A nanobody against a bacterial antitoxin

The surface this nanobody covers on its target, a bacterial antitoxin, runs from a loop and short strand near the N-terminus onto a helical stretch that mixes charged, polar and hydrophobic side chains. All structures and binding effects described here are computed, not measured.

Target sequence: MLNISRDIHSLLSFKRNTLEFIEQMKHTGKPVVLTVNGKAELVVQDAESYQKLLDALERLETIAGIKQGLEDVEAGRSSRFHH

Starting binder: DVQLQASGGGSVQAGGSLRLSCVASQNILSFDFMGWYRQVPGSQRERVALIAYDDGTYAGSVEGRFTISRDNAKNSIYLQMNNLKPEDSAVYYCRASGDDDYWGQGTQVTVSS

Structure prediction before any mutation:
Amino acid sequence: MLNISRDIHSLLSFKRNTLEFIEQMKHTGKPVVLTVNGKAELVVQDAESYQKLLDALERLETIAGIKQGLEDVEAGRSSRFHH
Amino acid sequence: DVQLQASGGGSVQAGGSLRLSCVASQNILSFDFMGWYRQVPGSQRERVALIAYDDGTYAGSVEGRFTISRDNAKNSIYLQMNNLKPEDSAVYYCRASGDDDYWGQGTQVTVSS
């Protein structure tokens, strides 16, 4: 969960302190938000944590597909599926 | 301009403890990282400990013996150094970094066997 006071940093600081930010993200498991001219432009996340997010999305899409299939069976629509 | 004032160095026997302090001239919440570095003559300055907000990380050689902390009300960071060894003898510098990079003058730590 993002904390505005600790998770938002300038792009300039990120460029100066890239390795430190990478170590921090790996240590905390949280992304950082980068600002340019005071405006939030980027969200940066270590690769492992980002992959976990993608895996979670895939699981949710699978669950949604199962739920839709069950609703189609209840409505009598599943036998009309055509490739 | 940001000024960093390090203090707390001194001489101690091996196995002893010291606590370093670094006072910043501005609100330390404005920095993304603060930390402690050390240098012996003829060597490169090496990172000892780094703090981002309340999360501290350490060089392997000091892990378990040193603890970095901060006090926002006093605009200060600290380095508690326990079980000191002669190889910890160095000038210790505090650093504060964000858009710009600032260093303190340093404080001498001398550990005798």

Numbering is sequential along each chain, with no antibody scheme. Initially, binder D32 and F33 in CDR1 sit against target F21, CDR2 reaches target R6 and H27, and CDR3 lies along target S10 to N17. Binder R47 and R95 form salt bridges with target E20. Each variant is made from the running best and compared with it.

Y53N, in CDR2, is predicted to be neutral and is not kept. The tyrosine packs against target R6, whereas asparagine only grazes it, so that packing seems to be worth little.

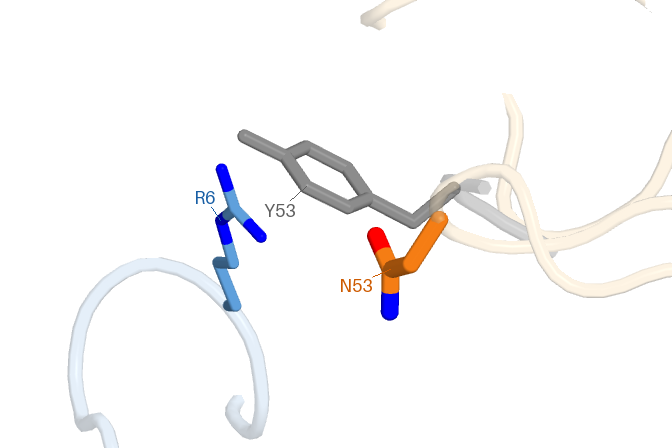
Y53N beside target R6, with the old side chain gray, the new one orange and target residues blue. Dashes in these pictures mark polar contacts in a single prediction; only those that persist from model to model count as bonds in the text.

D54K in CDR2 with D101S in CDR3 is predicted to be beneficial and becomes the running best. Neither new side chain holds a steady contact, and D101's packing on target R16 disappears. However, binder D100 now forms a salt bridge with R16, and binder A52 meets target Q24. The gain may be indirect and cannot be assigned to either substitution.

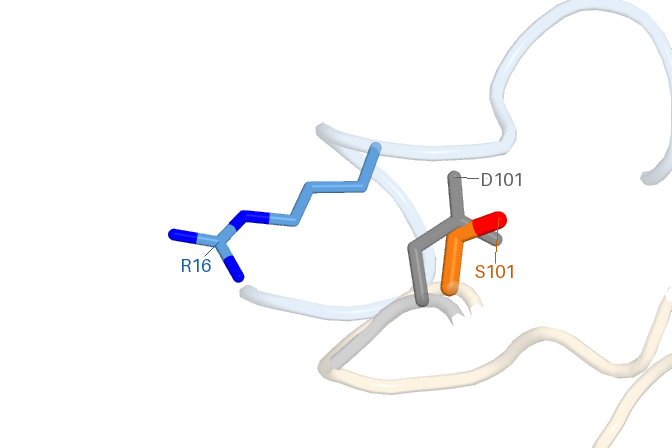
D101S beside target R16.

F33Y in CDR1 with D100L in CDR3 makes predicted binding much weaker, and the pair is dropped. The variant cannot be placed reliably on the target. A hydroxyl may fit poorly where F33 packs against target N17, E20 and F21, and leucine cannot replace D100's salt bridge to target R16. Either could be responsible.

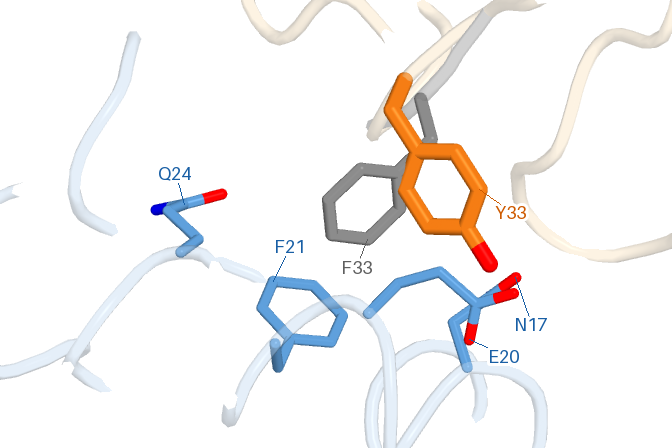
F33Y overlaid on the earlier pose, with target N17, E20, F21 and Q24.

R95D, in CDR3, is predicted to be strongly deleterious and is discarded. Again no trustworthy pose emerges. The arginine pairs with target E20, so aspartate probably turns attraction into repulsion.

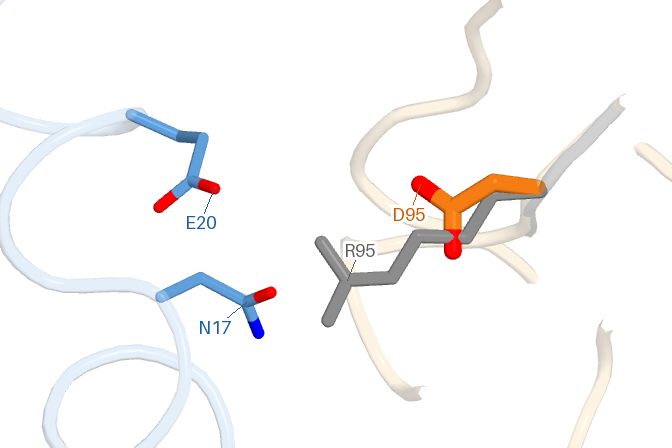
R95D overlaid on the earlier pose, with target N17 and E20.

L50R with D55F, both in CDR2, is inferior by the score and is set aside. R50 forms a salt bridge with target E23, and F55 spreads over target E23, Q24 and H27. But the binder's framework R47 loses its bridges to E20 and E23, and A52 leaves Q24. The new contacts may simply displace useful ones.

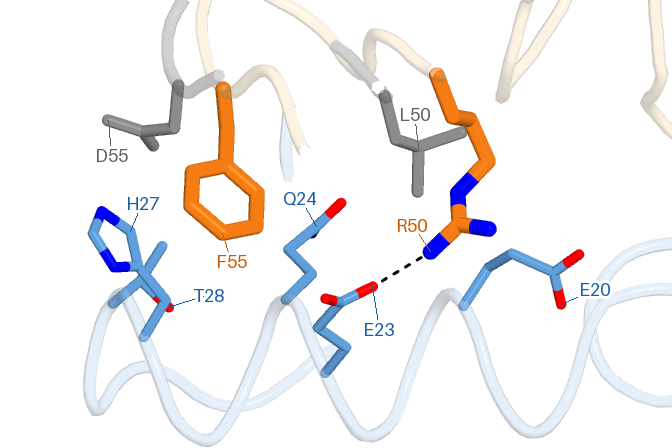
L50R and D55F with target E20, E23, Q24, H27 and T28.

Y53G with G98N in CDR3 gives weaker predicted binding and is not kept. G53 gives up target R6 and binder A52 leaves target Q24, while N98 preserves the backbone hydrogen bonds to target S13 and N17. Glycine's flexibility may help at 98, though the contacts do not show this.

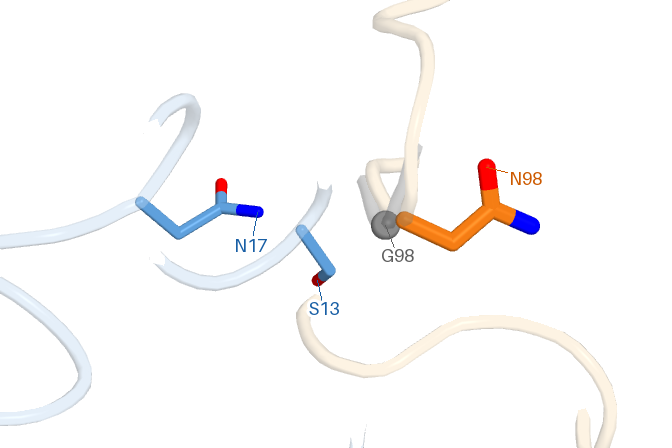
G98N beside target S13 and N17.

Y53G with K54D is predicted to be neutral, so the running best stands. Packing on target R6 is lost, and neither residue at 54 engages the target steadily. Since Y53G is tolerated here, G98N looks the likelier liability in the previous variant.

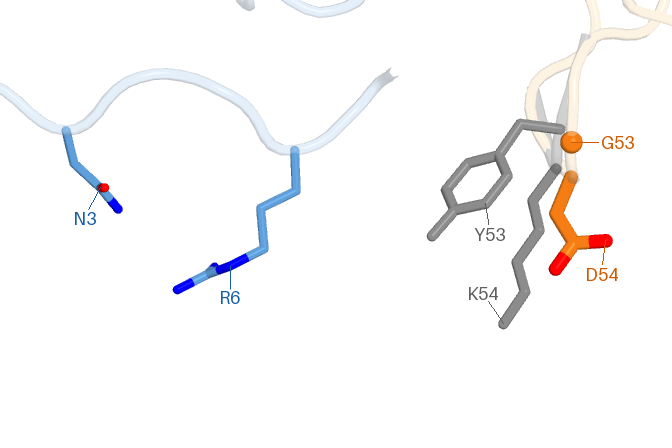
Y53G and K54D near target N3 and R6.

Y53R is superior by the score and becomes the running best. Instead of resting on target R6, the arginine hydrogen bonds to target H9 and the backbone of I8. A long hydrogen bond donor appears to suit this strand, enough to offset the loss of binder R47's bridge to target E20.

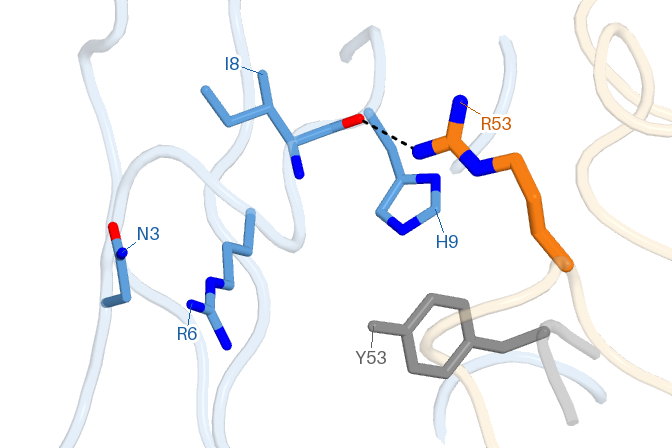
Y53R with target N3, R6, I8 and H9.

Y58L in CDR2 with S97F in CDR3 strengthens predicted binding, and both are carried forward. Leucine packs on target Q24 and H27, where tyrosine only brushed H27. Phenylalanine trades serine's hydrogen bond to target N17 for packing on N17 and E20, plausibly covering their nonpolar carbons. Binder K54 also reaches target R6, while binder R95 loses its bridge to E20, which is evidently dispensable here.

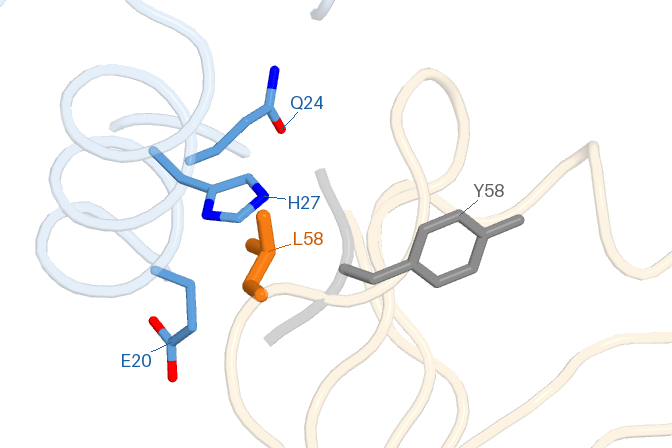
Y58L with target E20, Q24 and H27.

R53G with L58Y is predicted to be deleterious and is dropped. Glycine forfeits the hydrogen bonds to target I8 and H9, tyrosine leaves target Q24 and H27, and binder K54 lets go of target R6. Both ends of CDR2 lose contacts, so the cost cannot be apportioned.

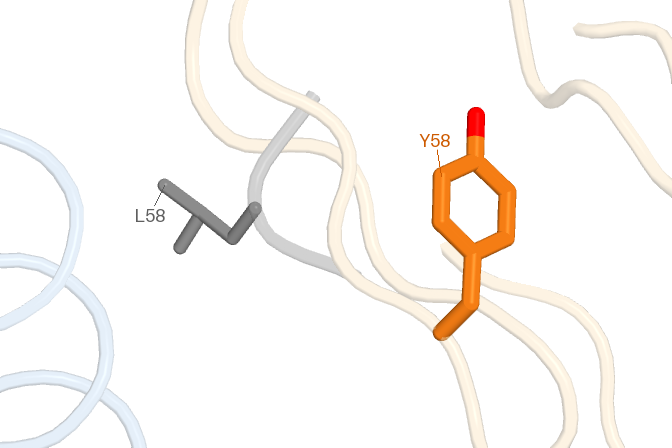
L58Y, with the old binder overlaid on the new pose and no target residue near enough to draw.

L58S leaves predicted binding about the same and is not adopted. Serine gives up leucine's packing on target Q24 and hardly reaches H27. That packing therefore seems optional, which hints that S97F mattered more in the earlier pair.

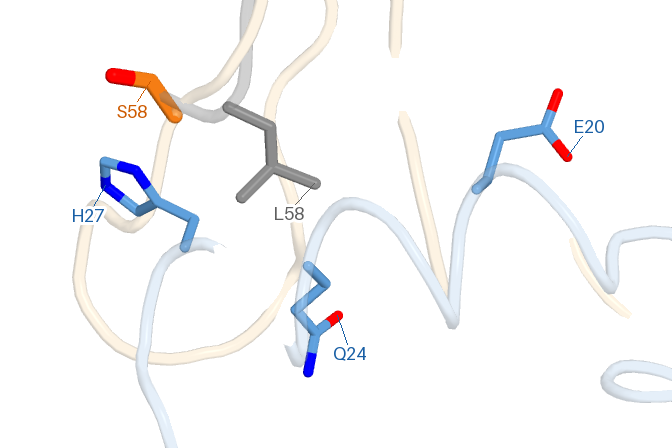
L58S with target E20, Q24 and H27.

R53I with G98N is inferior by the score and is discarded. Isoleucine cannot make arginine's hydrogen bonds to target I8 and H9, and binder K54 loses its bond to the target R6 backbone. N98 keeps the backbone bond to target N17 and adds one to S13, apparently without compensating.

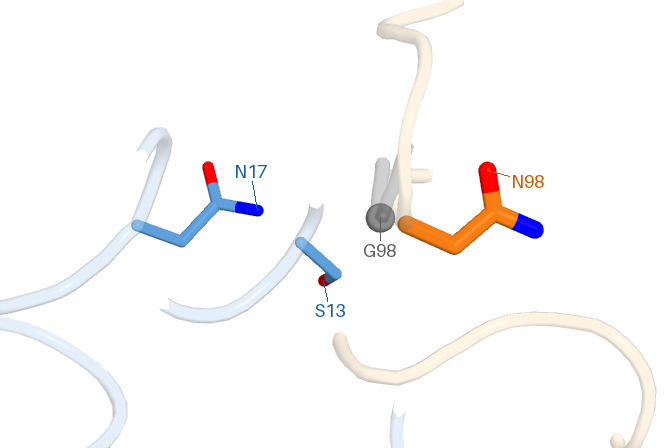
G98N with target S13 and N17.

K54D with F97G makes predicted binding far weaker and is not kept. D54 still contacts target R6 but no longer packs on D7, whose charge it shares. Glycine removes the ring covering target N17 and E20. That lost cover is a plausible cause, although K54D may also matter now that this position touches the target.

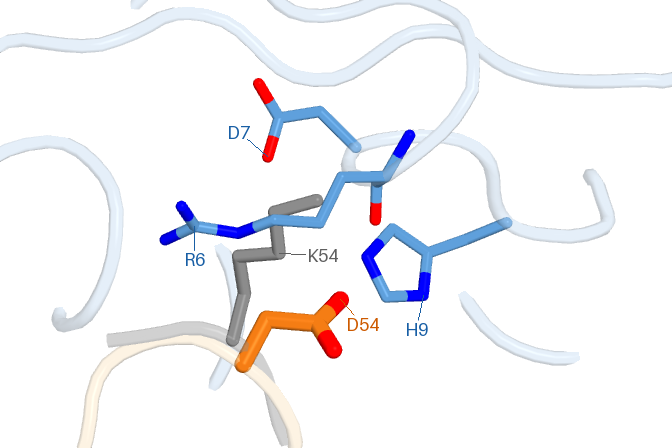
K54D with target R6, D7 and H9.

L50M with L58F is predicted to be neutral, and the running best is unchanged. Methionine packs on target E20 as leucine does, while phenylalanine adds target E23 to the contacts with Q24 and H27. Broader contact at 58 brings no evident benefit.

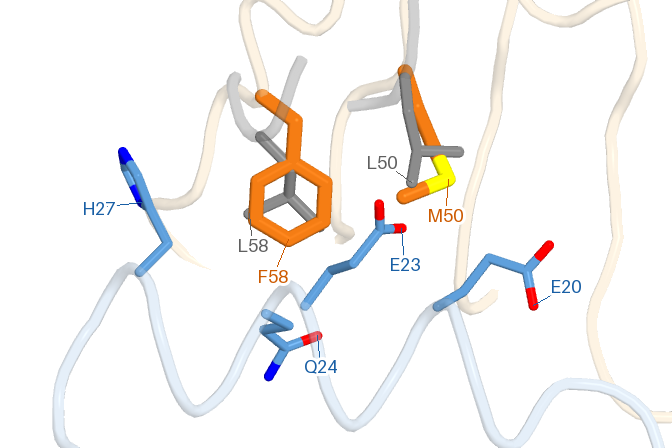
L50M and L58F with target E20, E23, Q24 and H27.

R53L with D99T in CDR3 weakens predicted binding and is set aside. Threonine reproduces aspartate's contacts with target S10, L12 and R16. Leucine loses the hydrogen bonds to target I8 and H9, and binder K54 slips off target R6, so R53L is the likelier cause.

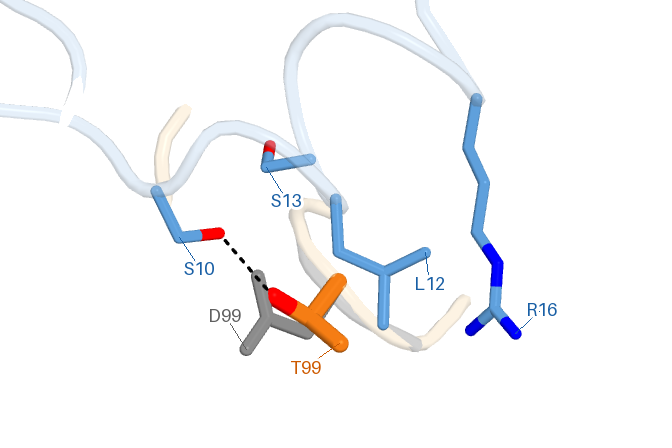
D99T with target S10, L12, S13 and R16.

L50T with F97I is predicted to be strongly deleterious and is dropped. Threonine no longer holds target E20, and isoleucine touches target N17 but not E20. These shorter, branched side chains probably leave the glutamate poorly covered.

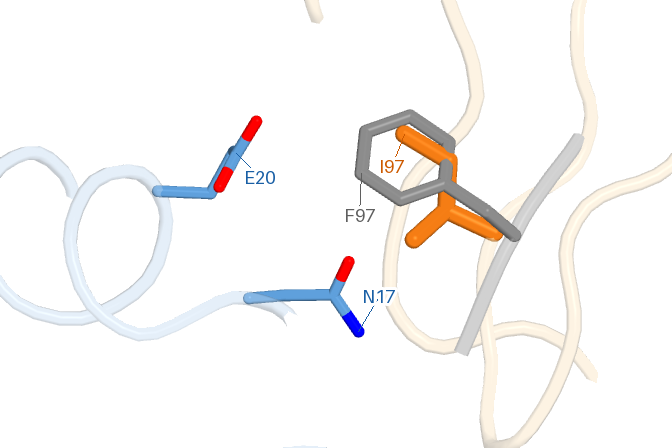
F97I beside target N17 and E20.

F33W with L58V is far inferior by the score and is not kept. Tryptophan still packs on target E20 and F21, valine shifts from target H27 toward E23, and binder A52 leaves target Q24. These changes hardly explain so large a drop. Since 58 tolerates serine, crowding by the larger ring at 33 is a reasonable guess.

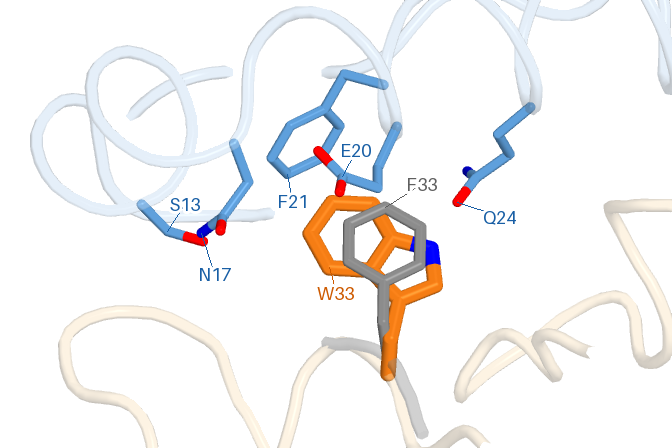
F33W with target S13, N17, E20, F21 and Q24.

The overall best carries Y53R, D54K, Y58L, S97F and D101S. Its interface is modelled with confidence, and its predicted binding is much stronger than that of the starting design.

Final binder: DVQLQASGGGSVQAGGSLRLSCVASQNILSFDFMGWYRQVPGSQRERVALIARKDGTLAGSVEGRFTISRDNAKNSIYLQMNNLKPEDSAVYYCRAFGDDSYWGQGTQVTVSS

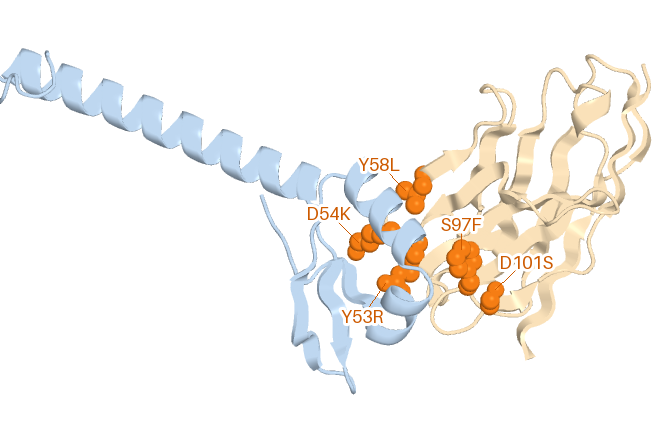
The final complex, with the target pale blue, the binder pale orange and the substituted side chains as orange spheres.

For this target, the predictions favor hydrophobic cover over target N17, E20 and F21, supplied by binder F33, F97 and leucine or perhaps methionine at 50. They also favor arginine at binder 53, the only substitution beneficial on its own, bonding to target I8 and H9. Polar contacts surround this center: binder D32 with target H9 and S13, K54 with R6, R47 with E23, and the G98, D99, D100 stretch with S10, R16 and N17. Binder position 58 is comparatively forgiving.

The predictions argue most directly against an acid at binder 95, near target E20. With less certainty, because the substitutions came in pairs, they disfavor larger rings at 33, smaller side chains at 50 and 97, arginine at 50, asparagine at 98, and trading R53 for a residue whose side chain cannot hydrogen bond.